# Designing a nanobody against an archaeal ArsR regulator

A phenylalanine stands among charged and polar neighbours on a helix of the target, an ArsR family transcriptional regulator from a Candidatus Woesearchaeota archaeon. Its ring lies within the site that this nanobody is modelled to cover. Everything said here about structures and binding comes from computed predictions, not measurements.

Target sequence: MINMNFHDEKTLFRTLFGDTPKIRVLEYLLEGRELDHSIGDIAEGAGINRVTLFRMWNEMGKAQIITHTRDIGNAKLYKLNVNNSYVKILVDLFDRIINVDFQEEKLKKKVLVQ

Starting nanobody: QVKLQESGGGLVQPGESLTLSCAVSVRTFYILYMGWYRQAPGKQREMVASIPARGRAFYLDSVKGRFTVSRDNTKNTVKLQMNSLKPEDTAIYYCNAYVYTGDRSESYWGQGTQVTVSS

This is the structural model for those sequences.
């Protein structure tokens, strides 16, 4: 099975910022910020093809949004560059959005059970 | 104040299974992610698995397909099912909670539980 069910339904993050390839990649990197990932894993996890990911990768590297961490065999691994001030703001925003989304899900469940 | 209590570590033979469990005590804060890290002697602590309240879990490449993380949002517990254990999995395993306090996010850690896989 292709992991197309990773956020098959729109998340609040993608609803607010658009469900585009770049936003899907950012969401994957934000959710997996504690691990490094190969290009193949990022493309698969974000549900986009590798050509689309390649087109944005140089720009994200130049903006220091991502950073190279290590090599395993022929694969280069990358992660979100949490030392970048812009990325720190994005992480805080993302965490706040997740918190709001969770609180609203709790309220919906209470209303439906009544 | 956030308190974490791990259980389930032990000594096993290669190929066997263990389940780690962690209860997270928090009164007023939302736990964004729960998960497990490990540290072997002489190595840096590394994330093994992480799971948000909603959405997909993330795994260290070397444990994908063998380990499964799950969480119970009502009880604030996180479990790590470890199957097909290998000597390379020997480490102290730490429970982690990534908590949003209203103005920033912070990680809280358990004391650790030893997992030893020997032939």
């Amino acid at each position: 099975m292709i992991n197309m069910n990773f956020h098959d339904e729109k998340t609040l993050f993608r609803t607010l910022f658009g469900d585009t390839p770049k936003i899907r990649v950012l969401e994957y990197l934000l959710e997996g910020r504690e691990l490094d990932h190969s290009i193949g894993d990022i493309a698969e996890g974000a549900g986009i093809n590798r050509v689309t990911l390649f087109r944005m990768w140089n720009e994200m590297g130049k903006a220091q949004i991502i950073t190279h961490t290590r090599d395993i065999g022929n694969a280069k691994l990358y992660k979100l560059n949490v030392n970048n001030s812009y990325v720190k703001i994005l992480v805080d925003l993302f965490d706040r959005i997740i918190n709001v989304d969770f609180q609203e899900e709790k309220l919906k469940k209470k209303v439906l059970v009544q | 104040q956030v308190k974490l209590q791990e259980s389930g570590g032990g000594l096993v033979q290669p190929g066997e299974s263990l389940t780690l469990s962690c209860a997270v005590s928090v009164r007023t804060f939302y736990i964004l992610y729960m998960g497990w890290y490990r540290q072997a002697p002489g190595k840096q602590r590394e994330m093994v698995a992480s799971i948000p309240a909603r959405g997909r879990a993330f795994y260290l490449d070397s444990v994908k397909g063998r380990f499964t993380v799950s969480r119970d949002n009502t009880k604030n517990t996180v479990k790590l099912q470890m199957n097909s254990l290998k000597p390379e999995d020997t480490a102290i395993y730490y429970c982690n909670a990534y908590v949003y306090t209203g103005d920033r996010s912070e990680s809280y850690w358990g004391q650790g539980t030893q997992v030893t896989v020997s032939s």

Residues are numbered sequentially along each chain, without an antibody numbering scheme. The phenylalanine is the target's Phe102, part of a helical stretch from Asp95 to Lys106 that all three of the binder's CDR loops approach. The site also includes a helix bearing Tyr28, Glu31 and Gly32, and the following loop from Arg33 to His37.

Each trial mutates the binder and is compared with the parent sequence, the best design up to that point.

## Y59I

What happens when Y59I replaces a CDR2 aromatic with a branched aliphatic side chain? The design ranks worse, and the mutation is dropped. Tyrosine and isoleucine both only graze the target's Leu35, so the contacts do not explain the difference.

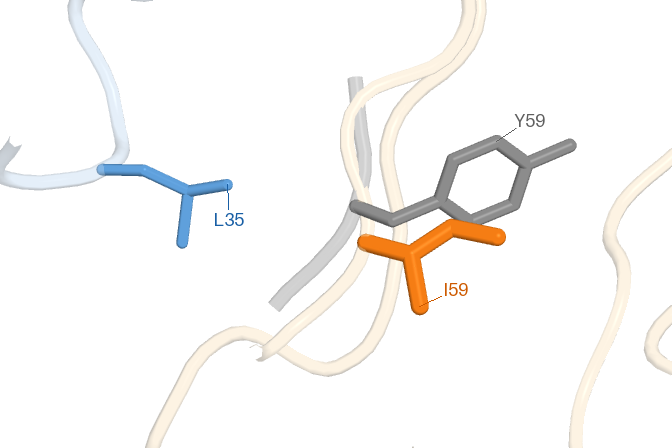
Y59I beside the target's Leu35, with the old side chain in gray, the new one in orange and target residues in blue. Each close-up shows one of several predicted models, with close polar atoms joined by dashes; the discussion ignores those that don't recur across predictions.

## Y33K and S107H

How does the binder fare with Y33K in CDR1 and S107H in CDR3? Predicted binding is improved, and both mutations enter the parent sequence.

The binder's Tyr33 rests against the target's Glu31, whereas Lys33 forms a salt bridge with the target's Glu34, despite the like charge of Arg33 nearby. The binder's His107 brushes Glu34, where serine has no lasting contact, and its Tyr98 settles against the target's Asp95. The salt bridge is a plausible contributor, but neither mutation is tested alone.

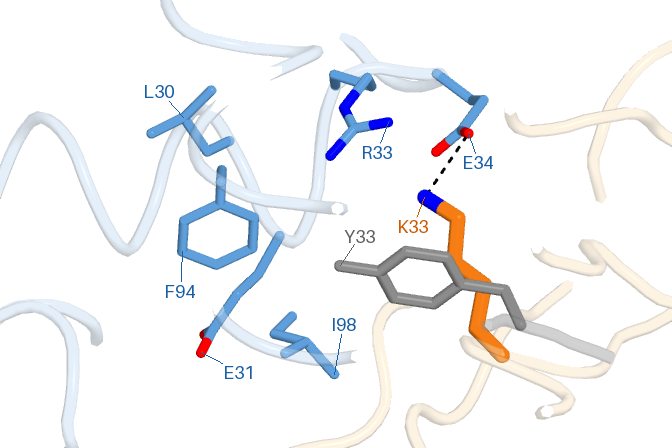
Y33K with the target's Leu30, Glu31, Arg33, Glu34, Phe94 and Ile98.

## Y98R

What does a positive charge do in CDR3, introduced by Y98R? It is predicted to diminish binding, so tyrosine stays.

The binder's Tyr98 hydrogen bonds to the target's Arg33 and Asp95. Arginine trades those bonds for a salt bridge with Glu34 and puts its charge close to Arg33, while the binder's Ser105 also loses its bond to Asp95. A neutral hydroxyl, able to donate and accept hydrogen bonds, probably suits this spot between opposite charges better.

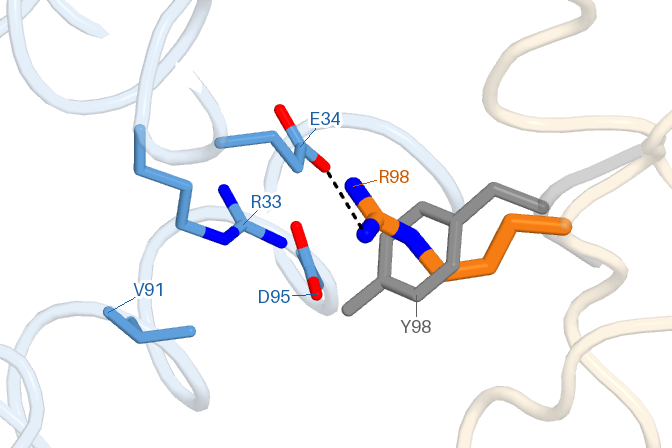
Y98R with the target's Arg33, Glu34, Val91 and Asp95.

## R56L and F58T

What follows when R56L and F58T shrink two CDR2 side chains? The design ranks far worse and is set aside.

In the parent sequence, the binder's Arg56 lies against the target's Tyr28 and Gly45 and hydrogen bonds to the Gly45 backbone. The binder's Phe58 covers the target's Tyr28, Glu31, Gly32 and His37. The variant cannot be placed reliably on the target, and the loss cannot be divided between the mutations.

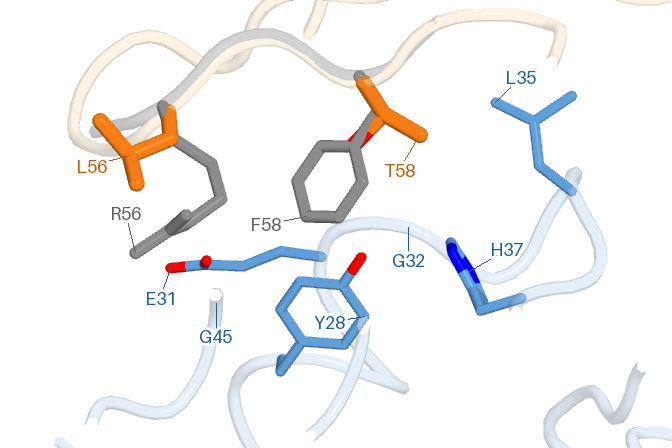
R56L and F58T, with the variant laid onto the earlier design's pose, near the target's Tyr28, Glu31, Gly32, His37 and Gly45.

## F58K

How does F58K, a flexible cation in place of the ring, behave on its own? Predicted binding is sharply reduced, and phenylalanine is retained.

Again the model finds no dependable binding position, so changing this one residue is enough to unsettle the complex. The target's Gly32 has no side chain and presumably leaves a patch that a flat ring covers better than lysine can.

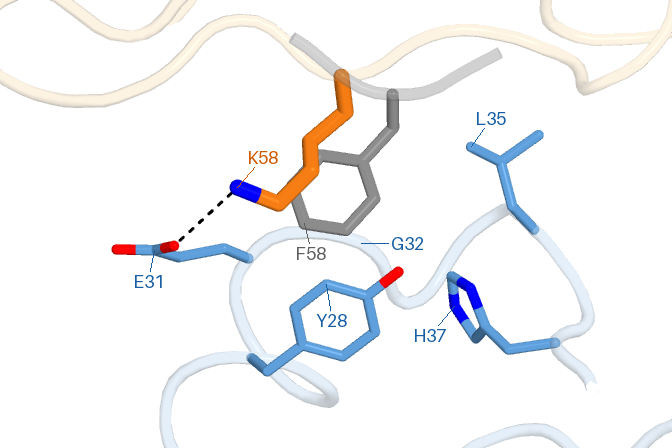
F58K with the target's Tyr28, Glu31, Gly32, Leu35 and His37.

## F58L and Y100S

What about F58L, which keeps the position hydrophobic, together with Y100S in CDR3? The pair is predicted to impair binding severely and is discarded.

Besides the Phe58 ring, this removes the binder's Tyr100, which hydrogen bonds to the target's Arg96 and leans against Arg96 and Asn99. With two aromatics gone and the variant's placement uncertain, neither mutation can be singled out.

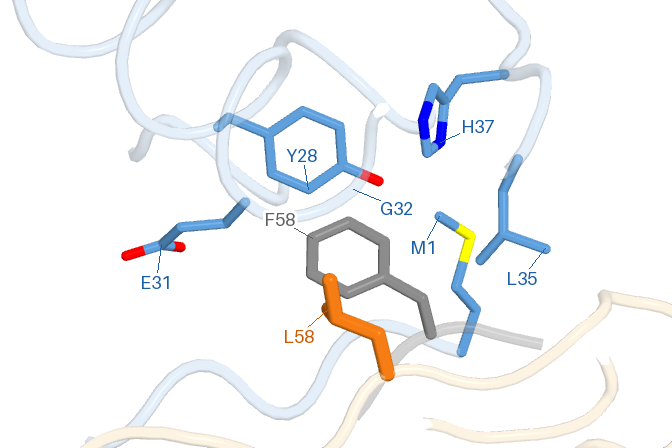
F58L with the target's Tyr28, Glu31, Gly32, Leu35 and His37.

## F58N

What is the effect of a small polar amide, brought in by F58N? The modelled interface deteriorates greatly, and the parent sequence stands.

The binder's Asn58 hydrogen bonds to the backbone of the target's Glu31 and touches Gly32, and the binder's Arg56 gains a salt bridge with Glu31. The ring's contacts with Tyr28 and His37 are gone, however. New polar bonds apparently cannot repay the loss of that broad cover.

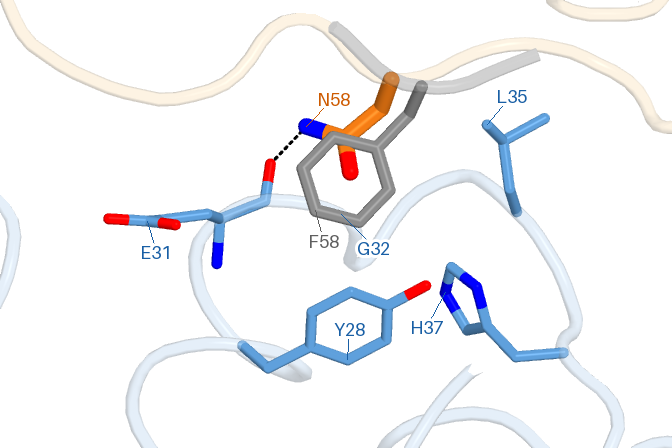
F58N with the target's Tyr28, Glu31, Gly32, Leu35 and His37.

## Y30R

How does CDR1 respond when Y30R exchanges a ring for a long, charged side chain? Predicted binding is essentially unchanged, and the mutation is not adopted.

Arginine lies against the target's Phe102, just as tyrosine does. The binder's Ala53 gains contact with Phe102, while its Leu32 loses contact with the target's Ile98. Position 30 seems not to require an aromatic.

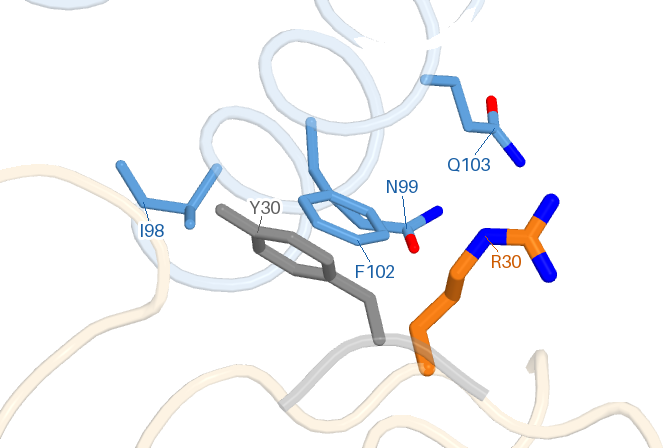
Y30R with the target's Ile98, Asn99, Phe102 and Gln103.

## Y30N

And what if Y30N puts a short, neutral side chain there? This is predicted to boost binding, and Asn30 joins the parent sequence.

Asparagine keeps the contact with the target's Phe102 and adds hydrogen bonds to Asn99 and Lys106. The binder's Leu32, Ala53 and Arg54 also gain contacts with the target's Asn99, Phe102 and Glu105, respectively. A compact amide may let the binder nestle against this helix while pairing with polar groups that neither tyrosine nor arginine bonds to.

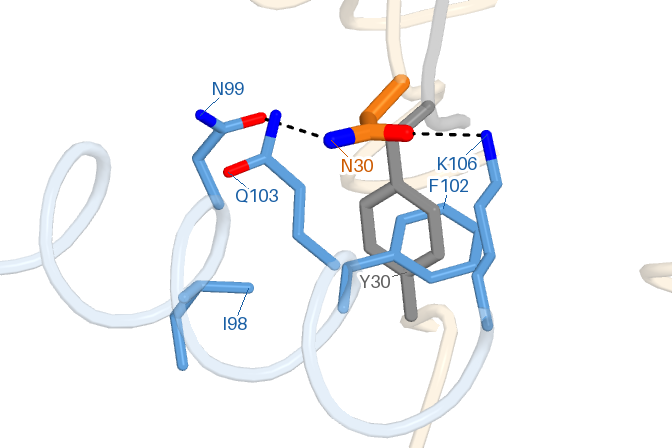
Y30N with the target's Ile98, Asn99, Phe102, Gln103 and Lys106.

## F58N and Y98E

What comes of combining F58N with an acidic residue in CDR3, Y98E? The design ranks far worse, and neither mutation is kept.

The binder's Asn58 only skims the target's Glu31, Gly32 and Leu35. Its Glu98 forms a salt bridge with the target's Arg33 but sits near the like charges of Glu34 and Asp95, and tyrosine's bond to Asp95 is lost. Since F58N alone causes a large drop in an earlier parent sequence, the effect of Y98E remains unclear.

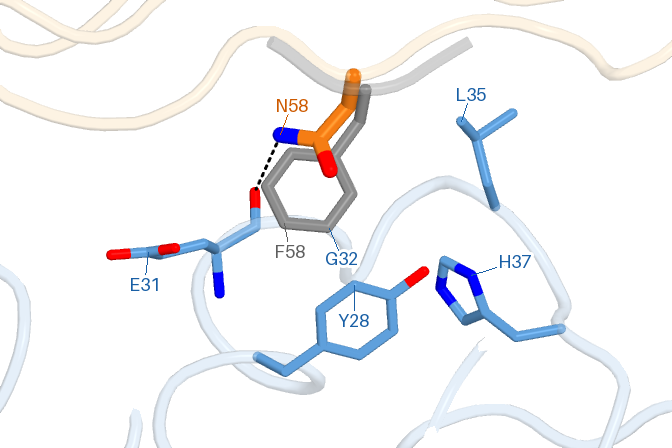
F58N with the target's Tyr28, Glu31, Gly32, Leu35 and His37.

## V99I and G102N

What do two somewhat larger CDR3 residues, V99I and G102N, bring? The design ranks about the same, so the parent sequence remains. Neither position makes lasting contact with the target before or after mutation. Elsewhere, the binder's Arg54 stops lying against the target's Glu105, with no evident cost.

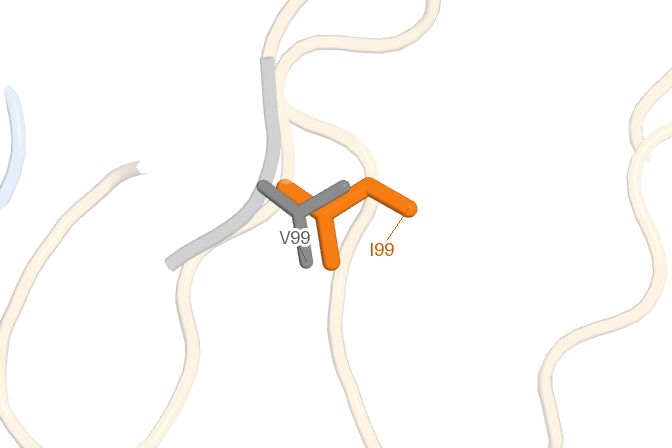
V99I, with no target residue close enough to be drawn.

## P52G

What happens when P52G swaps a rigid CDR2 residue for a flexible one? The modelled interface improves, and Gly52 is carried forward.

Neither proline nor glycine has steady contact with the target, but other binder residues shift. Arg54 reaches the target's Thr11, framework Asn73 meets Phe102, and Arg56 leaves Gly45 to lie against Glu31. The benefit is probably indirect, with a freer backbone letting the loop settle differently.

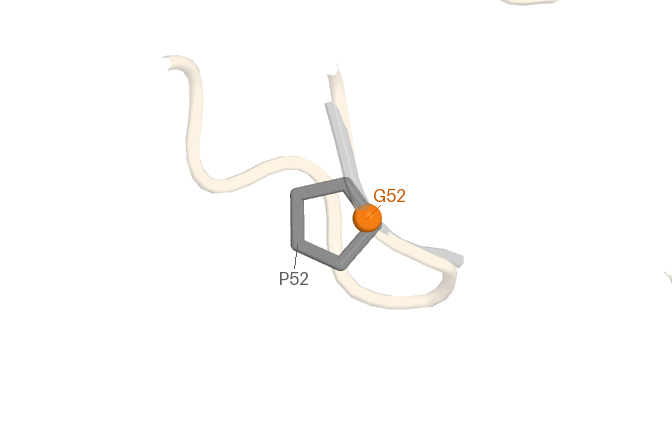
P52G, with no target residue close enough to be drawn.

## A53P

How does a proline fare one position along, with A53P? Predicted binding holds about level, and alanine stays.

The binder's Pro53 keeps alanine's contact with the target's Phe102 and extends to Ile98, while the binder's Lys33 comes to rest against the target's Glu34. Both small nonpolar residues appear to fit, and the extra contacts bring no clear gain.

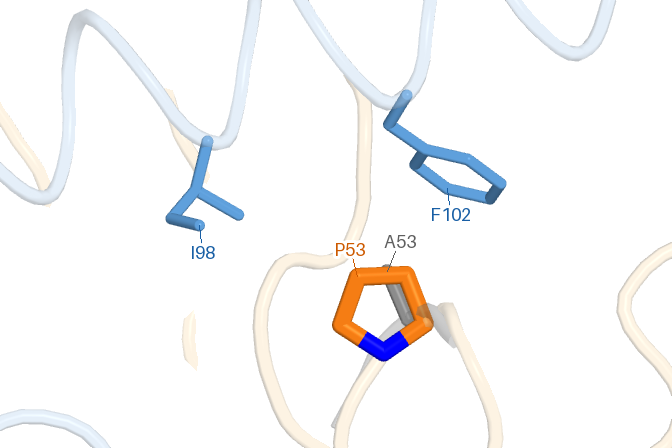
A53P with the target's Ile98 and Phe102.

## I31T

What does I31T do by making a CDR1 side chain smaller and more polar? It is predicted to impair binding and is left out.

The binder's Thr31 presses against the target's Phe102, which isoleucine hardly reaches. But the binder's Asn30 loses its own Phe102 contact and its hydrogen bonds to the target's Asn99 and Gln103. The binder's Arg54 gains salt bridges with the target's Glu9 and Glu31, while nearing the like charge of Arg14. Ile31 may help hold CDR1 where Asn30 can bond.

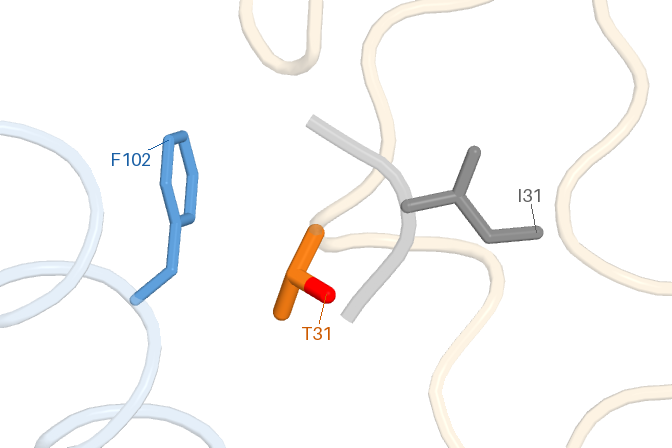
I31T near the target's Phe102, with the old binder laid onto the new pose.

## F58V and D103S

How does the design respond to F58V in CDR2 alongside D103S in CDR3? Predicted binding is reduced, and both mutations are dropped.

The binder's Val58 touches the target's Gly32 and Leu35 but misses Tyr28, Glu31 and His37. Its Ser103 keeps the hydrogen bond to the target's Arg96, which is made through the binder's backbone. Framework Asp61 loses a salt bridge with the target's Arg70. The missing ring is the likelier cause, given earlier trials, though this pair cannot prove it.

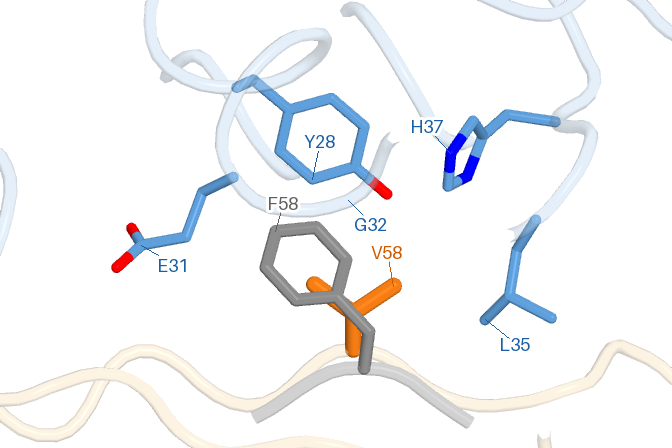
F58V with the target's Tyr28, Glu31, Gly32, Leu35 and His37.

## R54G and Y59H

What results from R54G and Y59H, both in CDR2? The ranking scarcely moves, and the parent sequence is retained.

The binder's Arg54 forms salt bridges with the target's Asp101 and Glu105, whereas glycine merely brushes the target's Asn5 and Phe6. The binder's His59 grazes the target's Leu35 as tyrosine does, and its Arg56 regains the bond to the target's Gly45 backbone. The salt bridges seem dispensable, although the other changes could be compensating.

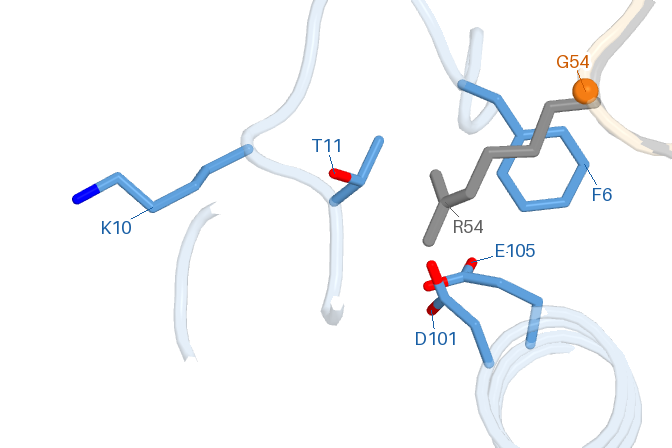
R54G with the target's Phe6, Lys10, Thr11, Asp101 and Glu105.

## The resulting design

The best design carries Y30N, Y33K, P52G and S107H. It ranks far better than the starting nanobody, and its interface is predicted with confidence.

Final sequence: QVKLQESGGGLVQPGESLTLSCAVSVRTFNILKMGWYRQAPGKQREMVASIGARGRAFYLDSVKGRFTVSRDNTKNTVKLQMNSLKPEDTAIYYCNAYVYTGDRSEHYWGQGTQVTVSS

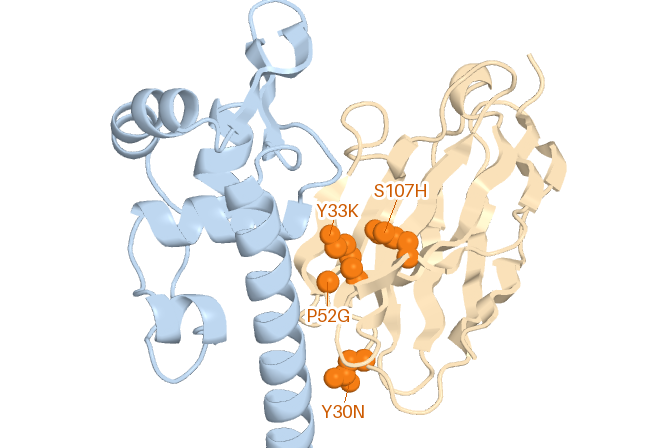
The whole final complex, with the target in pale blue, the binder in pale orange and the side chains that differ from the start as orange spheres.

## What this target wants from a binder

The predictions most clearly favor phenylalanine at binder position 58, spread over the target's Tyr28, Glu31, Gly32 and His37. Every design lacking it ranks worse, though no other aromatic is tried.

Along the target's Phe102 helix, they favor a short amide at binder position 30 that bonds to Asn99, Gln103 and Lys106. Isoleucine is preferred to threonine at binder position 31, a small nonpolar residue fits at 53, and glycine at 52 appears to help indirectly.

Between the target's Arg33 and Asp95, the models prefer the binder's neutral Tyr98 to arginine. The binder's Lys33 pairs with the target's Glu34, although its gain is shared with His107. The binder's Leu32 and Tyr100 also contact the Phe102 helix, but their individual worth is untested.

The predictions argue against removing the ring at binder position 58, placing isoleucine at 59, or giving up hydrogen bonds at 30 and 98 for new salt bridges. On this surface, an added charge pair is no guarantee of better predicted binding.